Engineer: The target is a Bacteroidota protein of the glyoxalase/bleomycin resistance protein/dioxygenase superfamily: MTINHLNLPVSNVAEATTFFESHFDFKCLETKGDNMIAVLRNPADFTLVLMSSKMNRNENTTYPDAFHIGFILDSTEKVNETFSKLKAGGIQLEREPQKIRDSFGFYFYFGELFIEVAHYLD

The starting design is a 70-residue minibinder: NKEEEDNEEFMDLFQQLIIDFLYGGSIEDMVNYLERMKKIASKRPATEQEKILLKLAEELVEDLKEEANQ

Folding the sequences together gives this model.
């Protein structure tokens, strides 16, 4: 059993679509309502639905304090490659990938969205 | 109050419509949700959010109707 999809409110759907396509191997399958909704899918057949925060009941653009999403990669090399590519793409990255307990990785913000990129060590 | 209750119902209907659109609900149910949203929004001047969400909801229903005819 796996999580199959995520509906993710974002403050800017077009910008988030480009971000996930550029850095996390998603492809945009369709958009609706002049970028109010974008349906993205990755090679693992996971569906990410980006939804404008304008659809939120109170139009909030922030997430609960602990909210984040994580990408688990196959190796420390892939983690370092992802970090370098994000940095080259202009993403603010304050800390290099590092070992934290049983993982090797880093965290960063894309707008208000907190994102983890890691590889689980054995 | 009645305006807050109407807004809550409008947003509940919109969320139901979105779920049906994304995950295979019936077009008939979505049309029902849309008509009820319109009725609520006609009681008083629609907010800017309500105008935006109505426009989106109408587009989604029409897109599914066109797909059903292919």
């Amino acid at each position: 059993m796996t999580i199959n999809h995520l509906n993710l409110p974002v403050s800017n759907v077009a910008e988030a679509t480009t971000f996930f396509e550029s850095h996390f191997d998603f492809k945009c399958l369709e958009t609706k309502g002049d970028n109010m909704i974008a349906v993205l899918r990755n090679p693992a057949d996971f569906t990410l639905v980006l939804m404008s925060s304008k659809m939120n009941r109170n139009e909030n653009t922030t997430y609960p304090d602990a909210f984040h999403i994580g990408f688990i990669l196959d190796s420390t090399e892939k983690v370092n490659e992802t970090f370098s590519k994000l940095k080259a793409g202009g993403i603010q990255l304050e800390r290099e990938p590092q070992k934290i307990r049983d993982s090797f990785g880093f965290y960063f913000y894309f707008g208000e969205l907190f994102i983890e990129v890691a590889h689980y060590l054995d | 109050n009645k305006e807050e209750e109407d807004n809550e119902e409008f947003m509940d209907l919109f969320q139901q419509l979105i779920i049906d659109f994304l995950y295979g609900g019936s077009i008939e149910d979505m049309v029902n949700y849309l008509e009820r949203m319109k009725k609520i929004a006609s009681k008083r001047p629609a907010t800017e959010q309500e105008k935006i969400l109505l426009k989106l909801a109408e587009e989604l229903v029409e897109d599914l109707k066109e797909e059903a005819n292919q």

How does it sit?

Analyst: All structures and outcomes here are computed, not measured, with each effect coming from a comparison of predicted interfaces. The binder uses helices 1 and 3. On helix 1, Glu8 and Asp12 form salt bridges with target Arg57, and Met11 lies against it. Phe14 touches target Met55, whose backbone hydrogen-bonds to binder Gln15. Further along, Phe21 meets target Lys32, Leu22 meets target Val49, and Tyr23 rests on target His5 and Asn7, hydrogen-bonding to the latter.

On helix 3, Gln49 hydrogen-bonds to the backbone of target Lys54 and Asn56 and touches target Glu59. Ile52, Leu53 and Leu56 cover target Met36 and Met55. The binder's own Glu59 bonds to the backbone of target Gly33, while Leu60 and Asp63 hold target Lys32 through packing and a salt bridge.

Engineer: What happens in the first trial, with N7Y and L53N?

Analyst: The modelled interaction gets weaker. Binder Tyr7 gains a hydrogen bond to the backbone of target Asn58, but Gln15 loses its bond to target Met55. Binder Asn53 still touches that methionine, though a polar amide probably suits it less than leucine does.

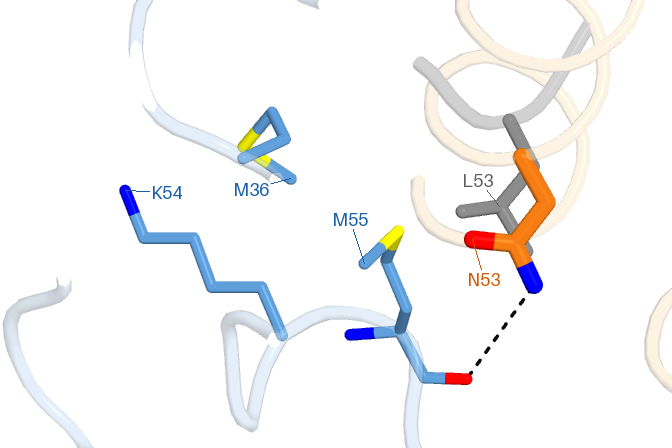
L53N near target Met36, Lys54 and Met55, with the old side chain gray, the new one orange and target residues blue. Throughout, dashed lines are the polar contacts of just the one model drawn; a bond that most other predictions lack is treated as absent in the text.

Engineer: What about Q49V with L56V?

Analyst: The modelled interaction is far weaker, and the binder has no reliable placement. Valine cannot make the side-chain hydrogen bonds of binder Gln49, and at position 56 it may fall short of the target's methionines.

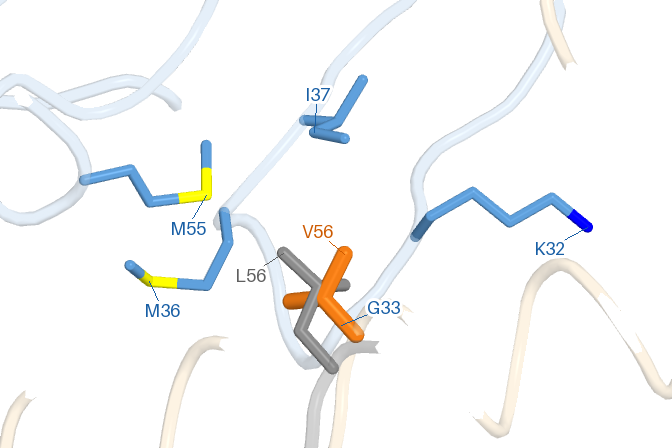
L56V with target Met36, Ile37 and Met55.

Engineer: And larger residues there, Q49W and L56F?

Analyst: These also weaken the modelled interaction greatly. The pose is too uncertain to read contacts from, but aromatic rings may crowd sites that accommodated glutamine and leucine.

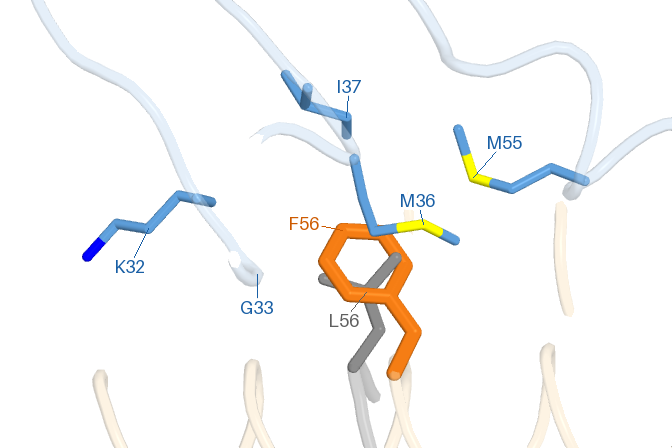
L56F beside target Met36, Ile37 and Met55.

Engineer: How do E8D and I52L fare?

Analyst: Predicted strength stays about the same. Binder Asp8 keeps the salt bridge to target Arg57, and Leu52 touches target Lys54 as well as Met36, although binder Gln15 loses its hydrogen bond. These similar side chains seem tolerated, but neither is carried forward.

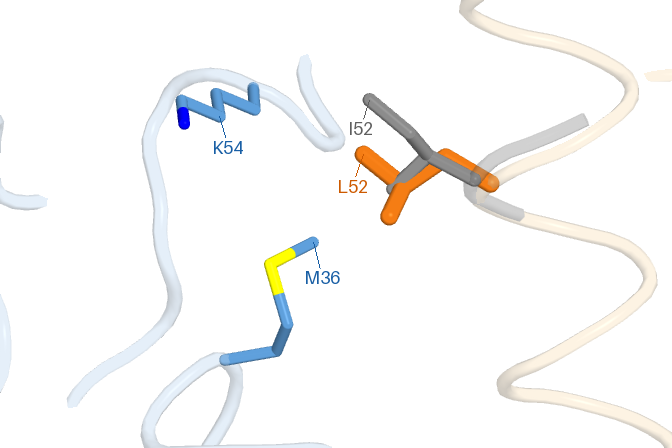
I52L next to target Met36 and Lys54.

Engineer: What do F21Q and E59L do?

Analyst: They weaken the modelled interaction. Binder Gln21 only grazes target Lys32, Leu59 cannot bond to target Gly33, and binder Asp63 loses its salt bridge. The ring may have helped position the lysine by lying along its hydrocarbon stem.

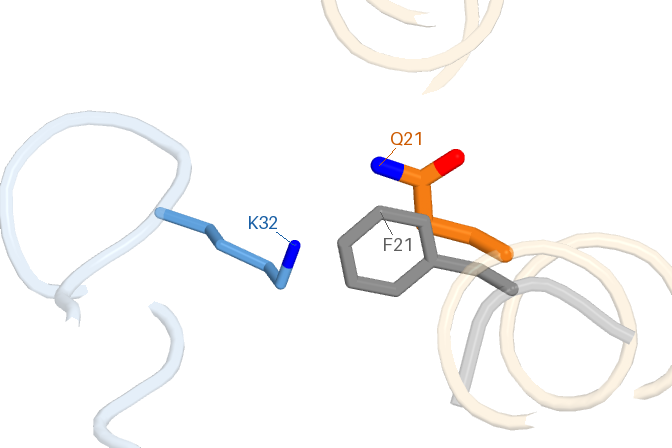
F21Q beside target Lys32.

Engineer: And I18Y with D63E?

Analyst: A much weaker modelled interaction results, without a dependable pose. Binder Ile18 only brushed target Ile37 and Met51, yet tyrosine may be too large for the gap. Glutamate keeps the charge at position 63 but might misalign the bridge to target Lys32.

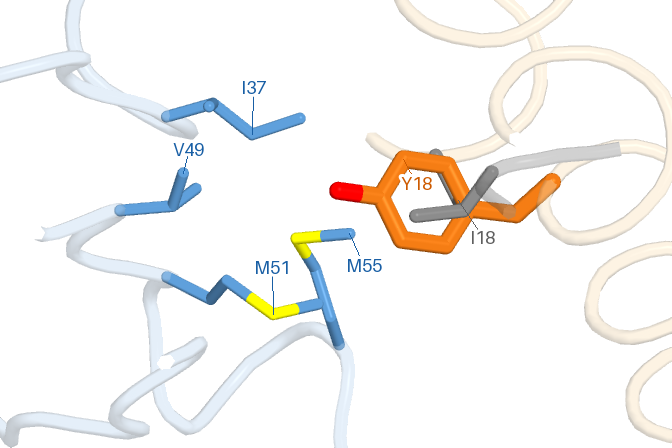
I18Y among target Ile37, Val49, Met51 and Met55.

Engineer: What comes of L22M and D63A?

Analyst: The modelled interaction weakens sharply. Binder Met22 still contacts target Val49, but Ala63 cannot pair with target Lys32, and binder Gln15 and Tyr23 lose contacts too. The missing charge is a plausible cause, though it isn't isolated.

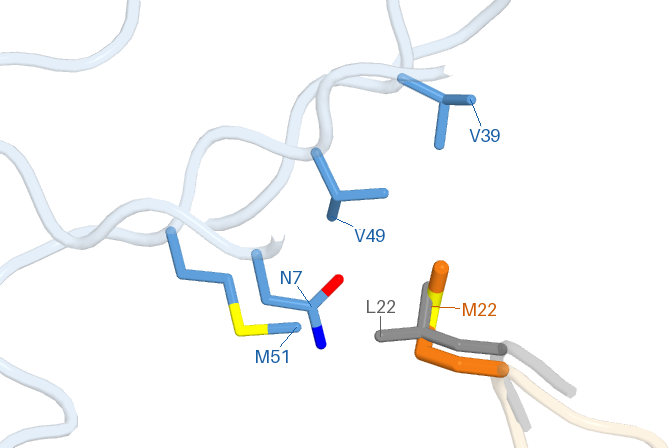
L22M with target Asn7, Val39, Val49 and Met51.

Engineer: Suppose F14Y, Q49H and L56N come together?

Analyst: Predicted binding is far weaker, and the placement is uncertain. Binder positions 14 and 56 both become more polar where they met target Met55, and histidine may not reproduce the glutamine's bonds to the target backbone.

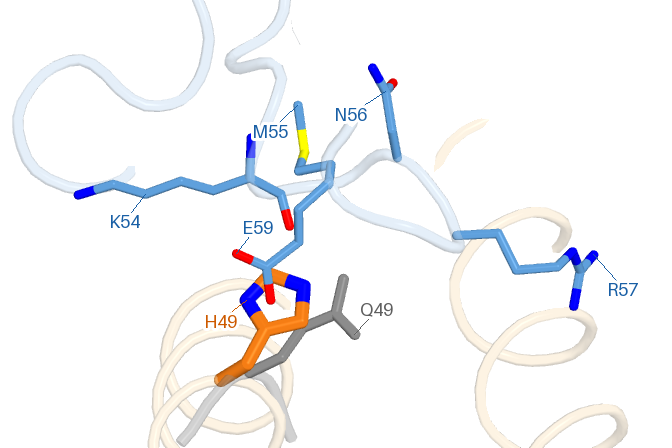
Q49H, laid onto the earlier design's pose, near target Lys54, Asn56 and Glu59.

Engineer: And Q49H with D12Q and E59L?

Analyst: Again the modelled interaction is much weaker, with no trustworthy pose. Besides replacing binder Gln49, this removes the acids that engaged target Arg57 and Gly33, so several polar anchors may fail together. The starting design remains the running best.

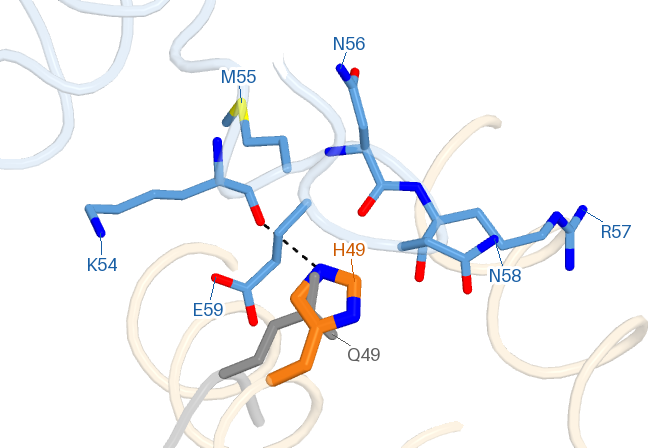
Q49H alongside target Lys54 through Glu59.

Engineer: What about N7Y, F14L and I18V?

Analyst: The modelled interaction gets stronger, and all three changes enter the running best. Where binder Asn7 had no steady contact, Tyr7 lies against target Arg57 and hydrogen-bonds to the backbone of Asn58. Binder Leu14 largely withdraws from target Met55 while Val18 takes up contact with it, and Leu56 reaches target Ile37. The tyrosine plausibly helps, but it also appeared in the weaker first trial, so its company seems to matter.

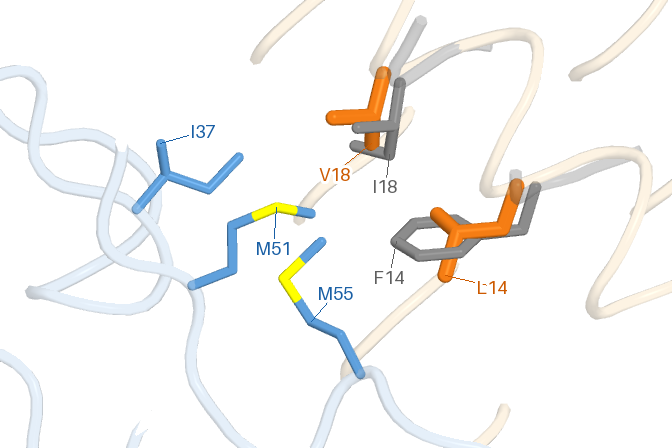
I18V and F14L with target Ile37, Met51 and Met55.

Engineer: From that design, what do Y23I, E59I and D63S give?

Analyst: A far weaker modelled interaction. Binder Ile23 loses the tyrosine's hold on target His5 and Asn7, and Ile59 gives up the bond to target Gly33. Ser63 hydrogen-bonds to target Lys32, probably a poor substitute for a salt bridge.

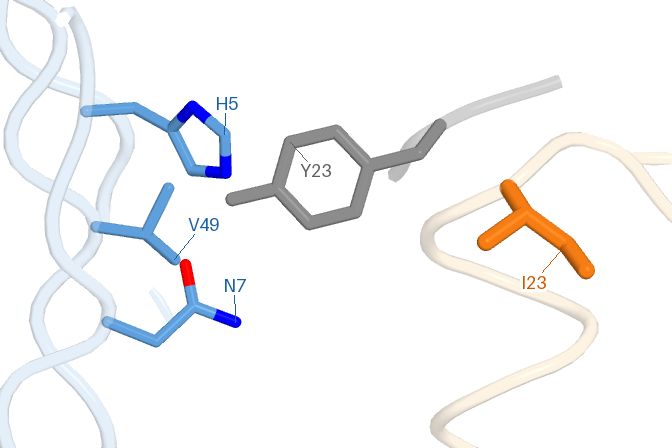
Y23I near target His5, Asn7 and Val49.

Engineer: And Y7Q with E59S?

Analyst: The predicted interaction weakens greatly. Binder Gln7 hardly reaches target Arg57 and lacks the bond to Asn58, while binder Ser59 appears too short to bond to target Gly33. Being polar is apparently not enough without the shape and reach.

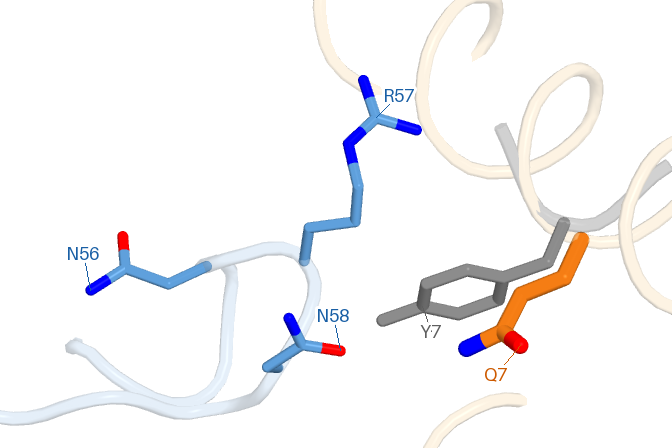
Y7Q beside target Asn56, Arg57 and Asn58.

Engineer: How do M11D and L53D turn out?

Analyst: Modelled binding is much weaker, and no pose is convincing. Binder Met11 lay against target Arg57, and Leu53 against target Met55. An acid near arginine sounds attractive, but aspartate offers little packing surface, and burying its charge against methionine is probably costly.

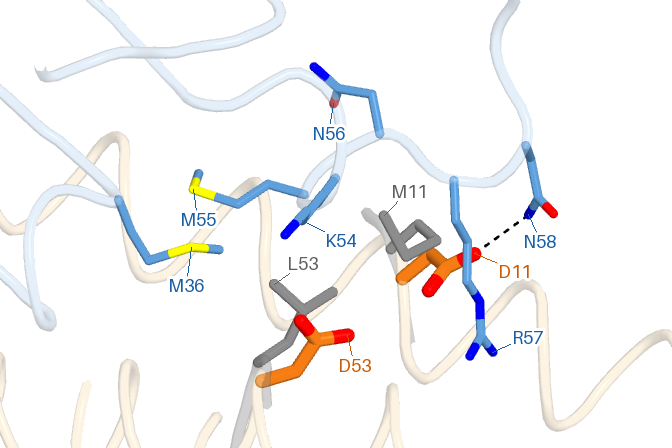
M11D and L53D with target Met36, Met55 and Arg57.

Engineer: And L14F, Q15S and F21Y?

Analyst: The modelled interaction is essentially unchanged. Binder Phe14 regains target Met55 and Tyr21 adds a hydrogen bond to target Glu30, while Ser15 makes no steady contact and Leu56 leaves target Ile37. Gains and losses may cancel, and these changes are not kept.

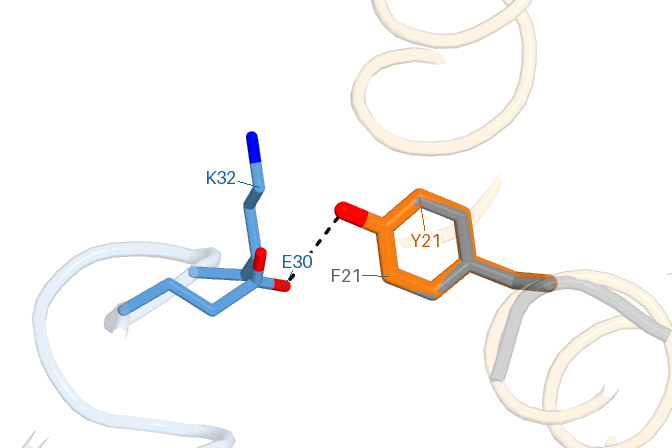
F21Y with target Glu30 and Lys32.

Engineer: What about Y7R, M11Q and L22V?

Analyst: Together they make the modelled interaction far weaker. Binder Gln11 still touches target Arg57, and Val22 reaches target Val39 as well as Val49. However, binder Arg7 finds no lasting partner, perhaps repelled by target Arg57, and binder Val18 comes off target Met55.

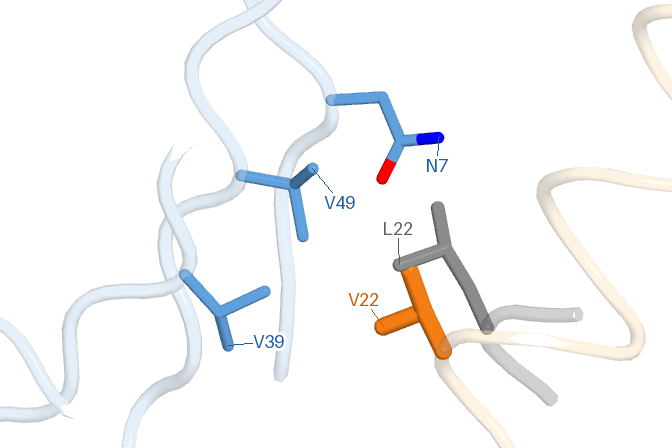
L22V near target Asn7, Val39 and Val49.

Engineer: What happens with Y7N, L22M and E59H?

Analyst: The modelled interaction becomes far weaker, leaving the pose unresolved. Restoring binder Asn7 presumably forfeits the tyrosine's contacts, but the changes facing target Val49 and Gly33 could contribute too.

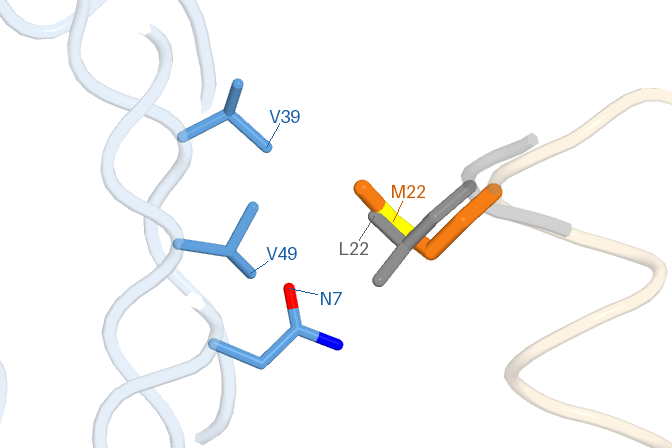
L22M beside target Asn7, Val39 and Val49.

Engineer: And Y7F, Q49L and D63N?

Analyst: Predicted strength drops steeply. Binder Phe7 lacks the hydroxyl, loses the bond to target Asn58 and only skims Arg57. Binder Leu49 cannot bond to the target backbone, and neutral Asn63 scarcely meets target Lys32. Keeping roughly the same size seems insufficient when the polar chemistry changes.

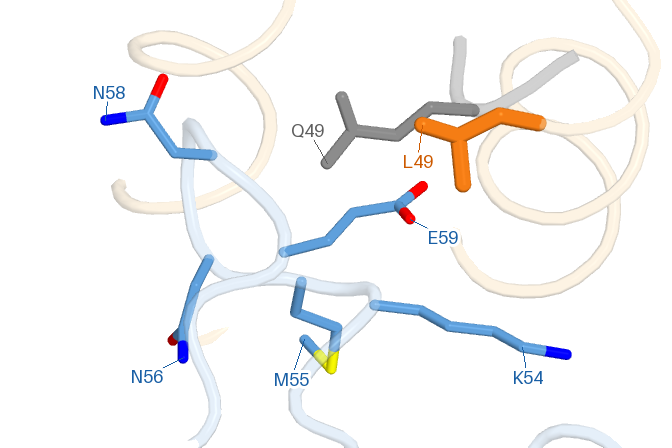
Q49L with target Lys54, Asn56 and Glu59.

Engineer: How does the trial with Y7S, D12Q and Y23S go?

Analyst: Its modelled interaction is far weaker, without a settled pose, so the running best stands. Serines probably cannot span the gaps the binder's tyrosines filled, toward target Arg57 and Asn58 at one end and target His5 and Asn7 at the other. Binder Gln12 also lacks the charge that paired with target Arg57.

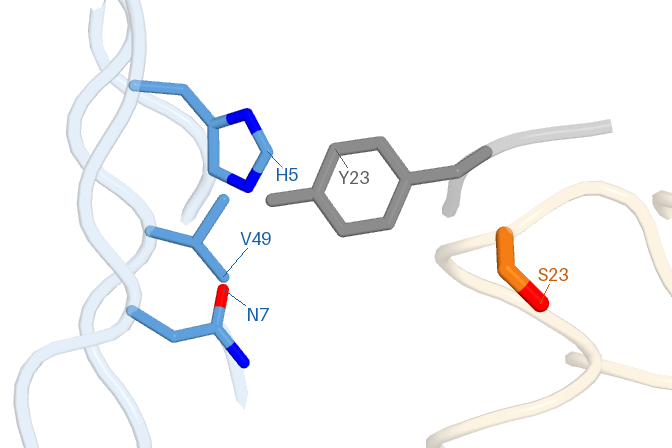
Y23S near target His5, Asn7 and Val49.

Engineer: What do I19N and E67R do?

Analyst: They strengthen the modelled interaction, and both are kept. Neither position had a steady contact before. Now binder Asn19 hydrogen-bonds to target Asn7, and binder Arg67 forms a salt bridge with target Glu30. These gains apparently outweigh the costs: binder Glu59 loses its bond to target Gly33, and like charges sit close, binder Arg67 by target Lys32 and binder Asp63 by target Glu30. No variant separates the two changes, so the credit belongs to the pair.

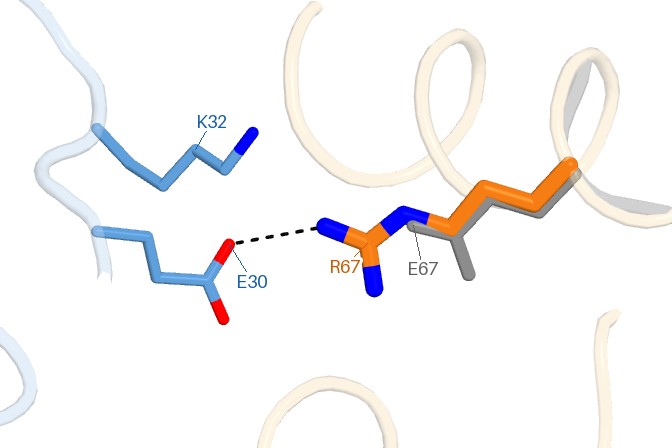
E67R beside target Glu30 and Lys32.

Engineer: Which design is best overall?

Analyst: The one carrying N7Y, F14L, I18V, I19N and E67R, with a confidently predicted interface and a far stronger modelled interaction than the start: NKEEEDYEEFMDLLQQLVNDFLYGGSIEDMVNYLERMKKIASKRPATEQEKILLKLAEELVEDLKERANQ

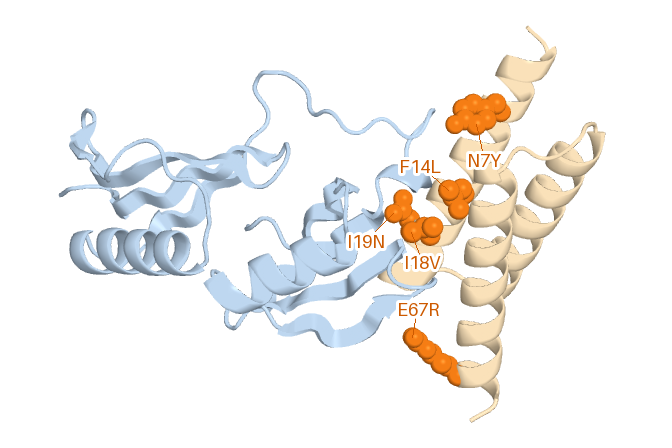
The final complex, with the target pale blue, the binder pale orange and side chains that differ from the start as orange spheres.

Engineer: What does this target want from a binder?

Analyst: Since the changes came in groups, individual preferences are inferences. Around target Arg57, the predictions favor binder Tyr7, Met11 and acids at positions 8 and 12. Over target Met36, Ile37 and Met55, they favor aliphatic side chains at binder positions 18, 52, 53 and 56, with binder Gln49 bonding to the nearby backbone. Binder Asn19 and Tyr23 suit target Asn7, and binder Leu22 suits target Val49. Target Lys32 appears best served by a ring at binder position 21, Leu60 and Asp63, and target Glu30 by binder Arg67. The predictions disfavor polar or bulky replacements in the aliphatic patch, neutralizing binder Asp63, and giving up binder Tyr7, Tyr23 or Gln49.